The target is a DUF2262 domain-containing protein from Ruminococcus, possibly just one domain of it. The site is largely a surface of strands, where L27, Y29, F90 and M116 offer hydrophobic contact. Around them lie Q10 and many acidic residues, including E11, E31, D92, D94, E118 and E130.

Target sequence: MDKIRYNEEQEAFEISYEIWGKPVKVLFYMEDQQDIMDNISDIADKLGRVERNKSKLAEIIKRDGKYDKKKYPLLTSAQIEEIMEIESAFVDEDDDGLVLSISVSAKNGALGEGVMIELLGDGSIEVSCEGKIC

The binder is a nanobody, and both chains are numbered sequentially, with no antibody scheme.

Starting nanobody: QVQLQESGGGLVQAGGSLRLSCAASGRPLRSLTLGWYRQAPGKERELVATITSKGTTNYADSVRGRFTIARDNAKNTVYLQMNSLNPEDTAVYYCNAYHGIFSPGSGFAYWGQGTQVTVSS

Backbone model:
Amino acid sequence: MDKIRYNEEQEAFEISYEIWGKPVKVLFYMEDQQDIMDNISDIADKLGRVERNKSKLAEIIKRDGKYDKKKYPLLTSAQIEEIMEIESAFVDEDDDGLVLSISVSAKNGALGEGVMIELLGDGSIEVSCEGKIC
Amino acid sequence: QVQLQESGGGLVQAGGSLRLSCAASGRPLRSLTLGWYRQAPGKERELVATITSKGTTNYADSVRGRFTIARDNAKNTVYLQMNSLNPEDTAVYYCNAYHGIFSPGSGFAYWGQGTQVTVSS
Repeated sequence: MDKIRYNEEQEAFEISYEIWGKPVKVLFYMEDQQDIMDNISDIADKLGRVERNKSKLAEIIKRDGKYDKKKYPLLTSAQIEEIMEIESAFVDEDDDGLVLSISVSAKNGALGEGVMIELLGDGSIEVSCEGKIC
Repeated sequence: QVQLQESGGGLVQAGGSLRLSCAASGRPLRSLTLGWYRQAPGKERELVATITSKGTTNYADSVRGRFTIARDNAKNTVYLQMNSLNPEDTAVYYCNAYHGIFSPGSGFAYWGQGTQVTVSS
């Protein structure tokens, strides 16, 4: 985990973290840098879960039908895992704790305009497509 | 998952005032950029005002000085105070929320269903 820096354009602190072989900027929509540091172990744990569990996340996308089933009716979780790429990552807080959100897409359009993967404050994982049919 | 619901629209005479509210459910708004957009019949949706999570505001030139955007994170609500209304302000007003790494046109932006504002002369 790299040093925390302030991103003036996004008005948020950020780090660089490698996810699935790609350096990803992770933004922190948290009150201040001290809040990030007070929670750094939980943040690191959530980031590690994403890094180690690409195949499980693809399985959840497949299970919940968060892909273009009309164009790709036979798409498997293994194929989703192979094609999905990280687009963005950020952390914010809800009443149950931190939420890590990762957006993923696929060049062939199988994931539509993108799929959001959320590691929620209660430890559960949710996936969704926003604003468009995926 | 954020769900947005606008209220406070209606019919008002020119020179009058309205206050729009947009309540969110599902997740706190405190980390989001919030905005109001409007769409008149036959026109494209246009920006009215935005407010970032840190409180930085931006206004369309046509409403600057007349409209004020405000957020109340404790009530999970964003407001638009509209003063000195004229008939050109007639439109459906939409509230919007998104994390700053996205844009309002992103598939990850959240939109309300809209509330009608009609300004009569």

At the outset, its CDR1 reaches the target's D94 and E118, its CDR2 sits by E11, and its CDR3 lies across the hydrophobic patch. All structures and binding outcomes here are computed predictions, with no measured affinities behind them.

The first round tries G55->D in CDR2, which seems favorable to predicted binding. Neither glycine nor aspartate makes a lasting contact with the target, so the contacts do not explain the gain. D55 is carried forward in the current lead.

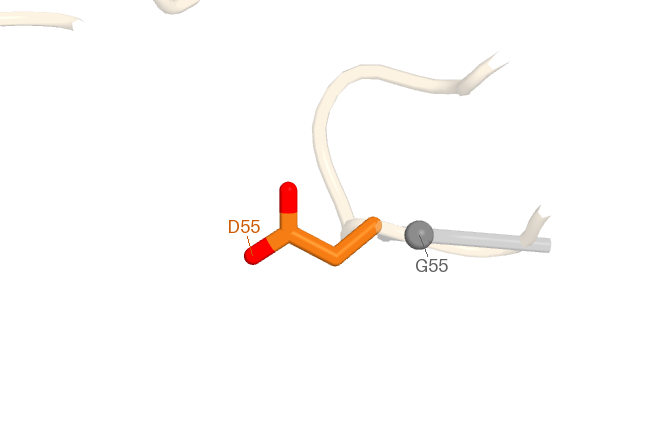
G55->D, with no target residue near enough to draw; close-ups show the old side chain in gray, the new in orange and target residues in blue. In every panel, a dashed line is a polar contact in that particular model; the description keeps to bonds found in a majority of the models.

The binder with F108->L in CDR3 is predicted to be a far weaker hit than the current lead. The phenylalanine rests against the target's S103, G114, V115 and M116, whereas the leucine variant cannot be placed reliably at all. Leucine is still hydrophobic, so this patch probably needs the breadth of a flat ring.

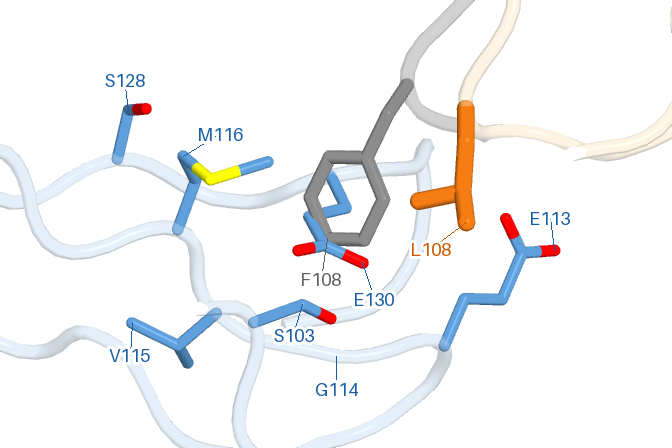
F108->L among target residues S103, G114, V115, M116 and E130.

With R30->H in CDR1, the predicted affinity falls. The arginine only grazes the target's E93 and D94, and histidine grazes just E93. So little contact explains little, though a positive charge may help near this acidic loop even from a distance.

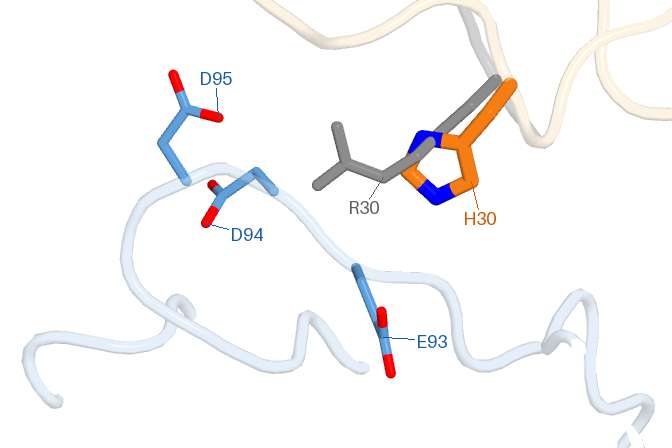
R30->H beside the target's E93, D94 and D95.

Scoring of I101->L in CDR3 places its predicted binding far below the current lead. Both residues make backbone hydrogen bonds to the target's Q10 and Y29 and lie against L27 and F90, and leucine also leans on Y29. Elsewhere, binder R27 gains contact with target D92, while binder S31 loses its hydrogen bond to it. These changes hardly account for so large a drop; perhaps isoleucine's branch next to the backbone suits the loop's shape.

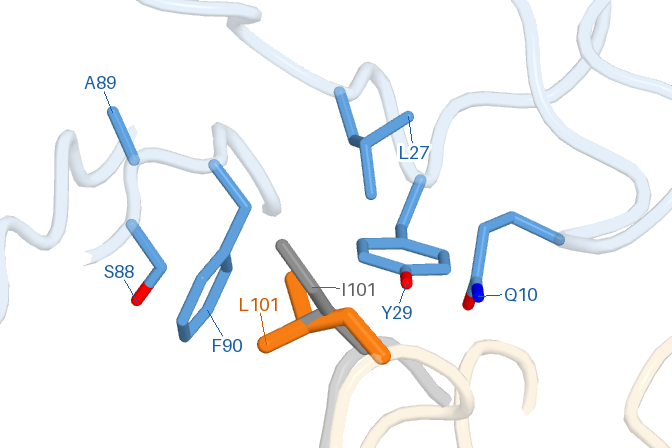
I101->L with the target's Q10, L27, Y29 and F90.

The next round combines P28->L/I101->G/G107->S, which seems inconsequential for predicted binding, although the pose shifts. Binder G101 gives up isoleucine's contacts and only brushes the target's E9, Q10 and E11, while binder F102 loses its contact with target M116.

In exchange, binder L28 keeps proline's contact with target D94 and adds a backbone hydrogen bond with E93. Binder S107 hydrogen-bonds to target E130, which glycine scarcely reached, and binder S31 and G100 gain hydrogen bonds to target Y29. Gains and losses may cancel, but the replacements cannot be judged separately, and none is kept.

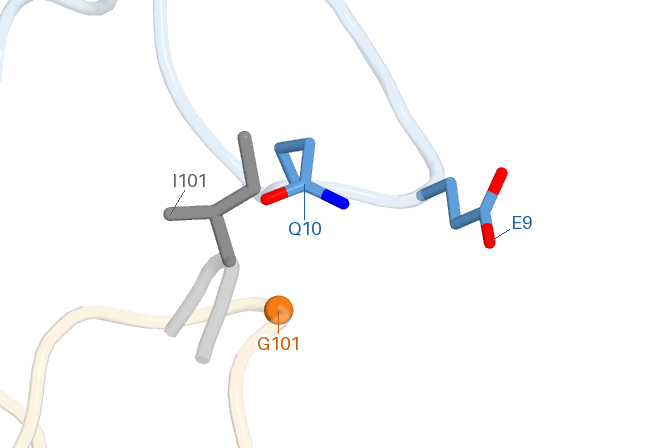
I101->G near the target's E9 and Q10, with the old binder laid onto the new pose.

The binder with S31->R in CDR1 is a far weaker hit in the prediction. Serine hydrogen-bonds to the target's D92. Arginine instead lies along target Y29, M30 and E31, bonding to the backbone of Y29 and M30 and forming a salt bridge with E31. That looks richer, but the small hydroxyl at D92 may matter more, or the long side chain may be costly to fit.

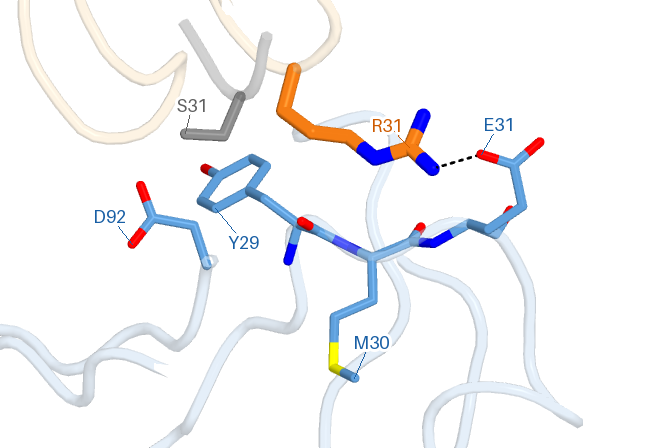
S31->R with the target's Y29, M30, E31 and D92.

With T56->Y in CDR2, the modelled affinity falls. Threonine hydrogen-bonds to the target's E11, while tyrosine merely rests against it. A carboxylate is presumably better served by a polar partner than by an aromatic ring.

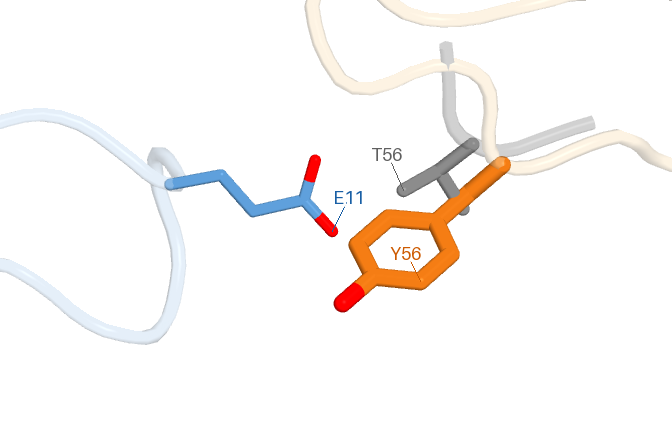
T56->Y next to the target's E11.

Scoring of I101->T puts it below the current lead for predicted binding. The backbone hydrogen bonds survive, and the side chain touches the target's L27 and Y29 but no longer F90. Binder H99 also loses contact with target Y29, while binder T52 gains some with E11. Threonine costs less than leucine did, which suggests that in this pose the branch near the backbone matters, along with enough nonpolar bulk to reach F90.

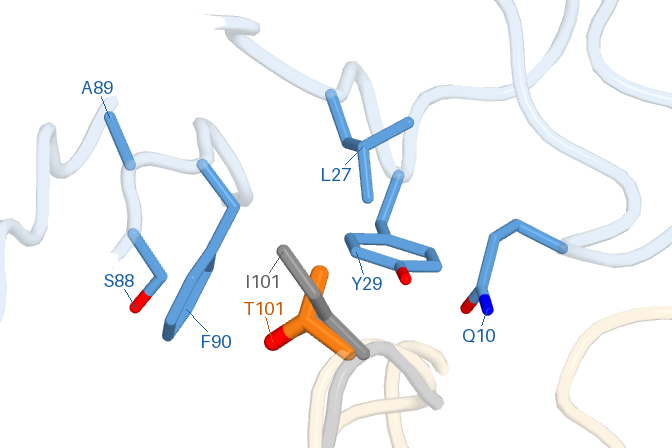
I101->T with the target's Q10, L27, Y29 and F90.

R27->K in CDR1 appears unfavorable to predicted binding. Arginine forms salt bridges with the target's D92 and E118 and lies against V99. Lysine keeps only the bridge to D92, and binder S31 loses its hydrogen bond there. Charge alone seems insufficient, probably because arginine's longer, broader guanidinium end can span separate carboxylates.

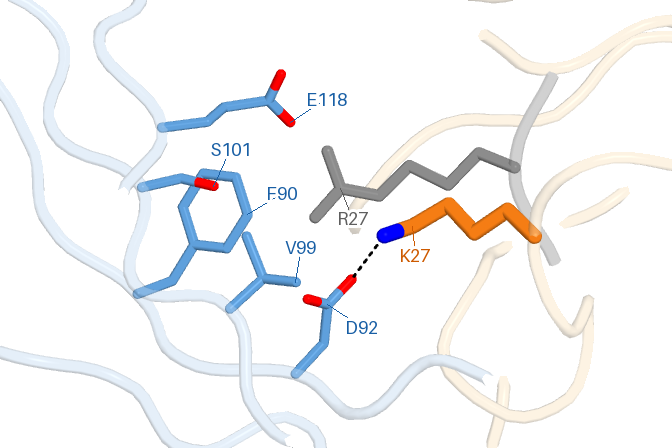
R27->K with the target's D92, V99 and E118.

The binder with F108->Y is expected to be a weaker hit than the current lead. Tyrosine hydrogen-bonds to the backbone of the target's M116 and touches M116 and E130, but gives up S103, G114 and V115. The hydrogen bond from binder S31 to target D92 goes too. Keeping a ring does less harm than leucine, yet the hydroxyl seems to draw it out of its seat.

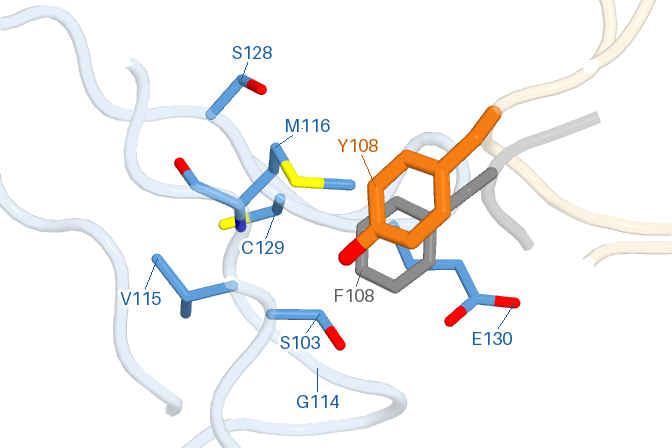
F108->Y with the target's S103, G114, V115, M116 and E130.

With S53->W/T56->R/H99->R, the predicted affinity rises, and this becomes the current lead. In CDR2, S53 hardly reached the target's Y29, whereas tryptophan spreads over E11, A12, Y29 and M30 and hydrogen-bonds to the backbone of Q10 and E11. Binder R56 replaces threonine's hydrogen bond to target E11 with a salt bridge.

In CDR3, R99 keeps contact with the target's F90 and forms salt bridges with D92 and E130, but loses histidine's contact with Y29. Binder R27 also gains a bridge to target D94. This round alone cannot divide the credit.

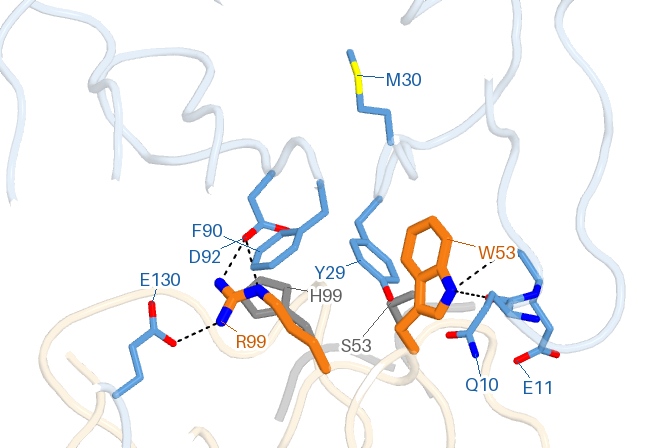
S53->W and H99->R with the target's Q10, E11, Y29, M30, F90, D92 and E130.

Scoring of the reversal R99->H places it above the current lead in predicted binding, and it is carried forward. Histidine gives up the salt bridges, but stays against the target's F90 and recovers both its contact with Y29 and its hydrogen bond to D92. A compact polar ring apparently suits this aromatic spot better. The previous gain therefore belongs to W53 and R56 as a pair, and came despite R99.

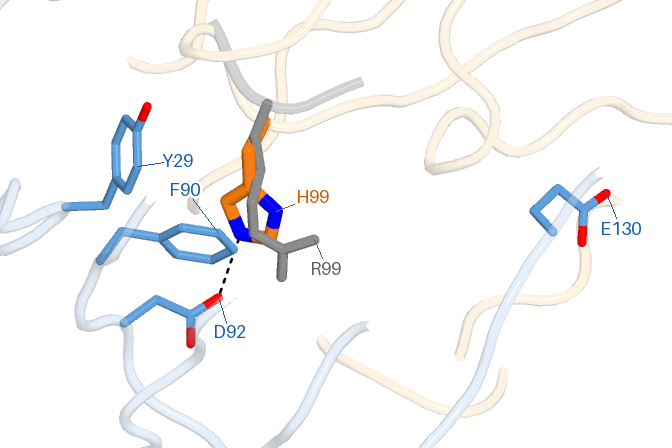
R99->H with the target's Y29, F90, D92 and E130.

R27->Q/R56->Y/F102->W seems strongly unfavorable to predicted binding, and no dependable pose emerges. The first two replacements remove the charges that paired with the target's D92, D94 and E118 and with E11, respectively. The third enlarges a CDR3 ring that sat against target F90 and M116. Earlier rounds make positions 27 and 56 plausible suspects, but the tryptophan's own effect is unknown.

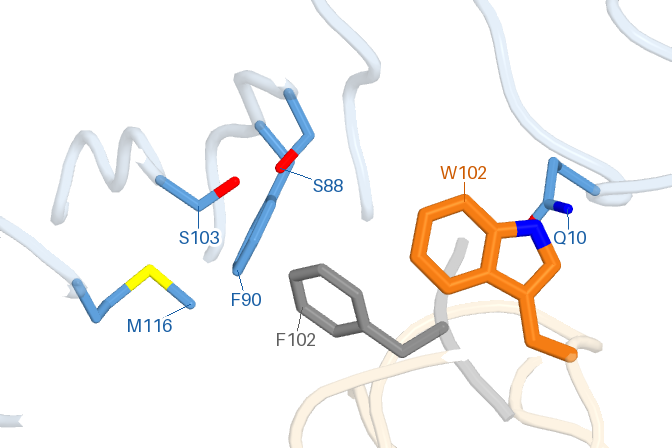
F102->W near the target's Q10, F90, S103 and M116, with the variant laid onto the earlier design's pose.

The binder with G100->P in CDR3 is predicted to be a far weaker hit. Glycine's backbone hydrogen-bonds to the target's Q10 and Y29. Proline, which has no amide hydrogen, keeps the bond to Q10 but only rests against Y29. Binder S31 also loses contact with target Y29, W53 its bond to the backbone of E11, and F108 its contact with S103, suggesting that the rigid ring disturbs the fit well beyond its own position.

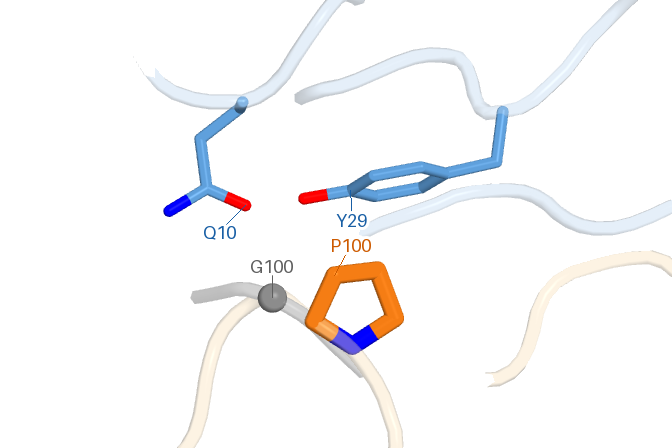
G100->P with the target's Q10 and Y29.

With P28->G in CDR1, the predicted affinity stays about where it was. Proline touches the target's D94 and glycine makes no lasting contact, so that touch appears to contribute little. The current lead keeps P28.

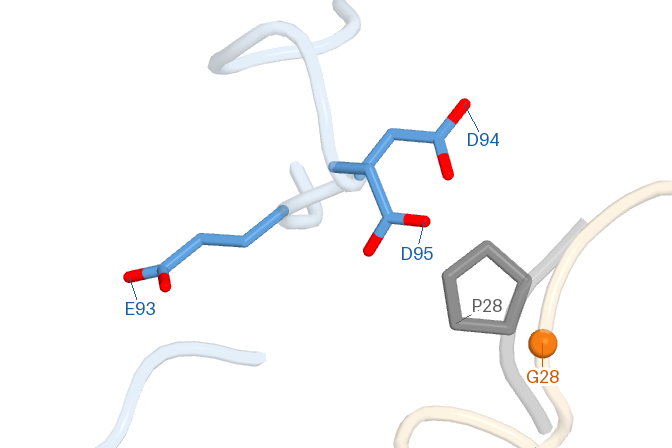
P28->G beside the target's E93, D94 and D95.

The best design overall carries S53->W/G55->D/T56->R, all in CDR2. It is predicted to bind far better than the starting nanobody, and its interface is modelled with confidence.

Final nanobody: QVQLQESGGGLVQAGGSLRLSCAASGRPLRSLTLGWYRQAPGKERELVATITWKDRTNYADSVRGRFTIARDNAKNTVYLQMNSLNPEDTAVYYCNAYHGIFSPGSGFAYWGQGTQVTVSS

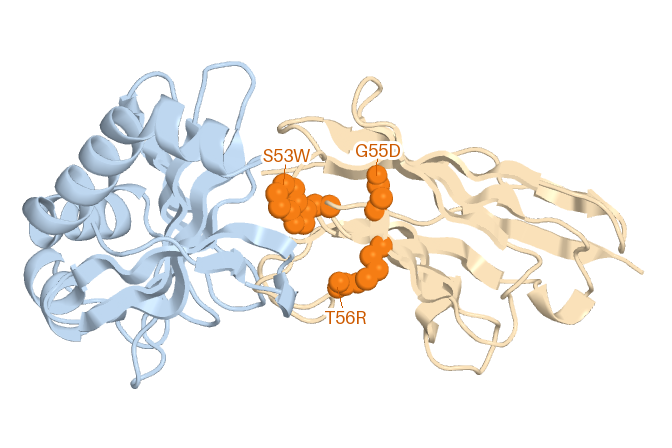
The whole final complex, with the target in pale blue, the binder in pale orange and side chains that differ from the start as orange spheres.

Against this target, the predictions favor a CDR3 closely fitted to the hydrophobic strands. That means histidine at 99 against the target's Y29 and F90, glycine at 100 for backbone hydrogen bonding, isoleucine at 101 over L27 and F90, and phenylalanine at 108 by M116. Binder F102 shares this patch but is never tested alone.

Around the edge, they favor arginine at binder position 27 among the target's carboxylates, a small hydroxyl at 31 for D92, and tryptophan at 53 together with arginine at 56 around E11. Aspartate at 55 and arginine at 30 are preferred despite little or no contact, while position 28 looks tolerant.

They argue against proline at 100, tyrosine at 56, and even conservative replacements at 27, 101 and 108. They also argue against adding arginine simply because the target is acidic: at binder positions 31 and 99 it makes new salt bridges and still lowers predicted binding.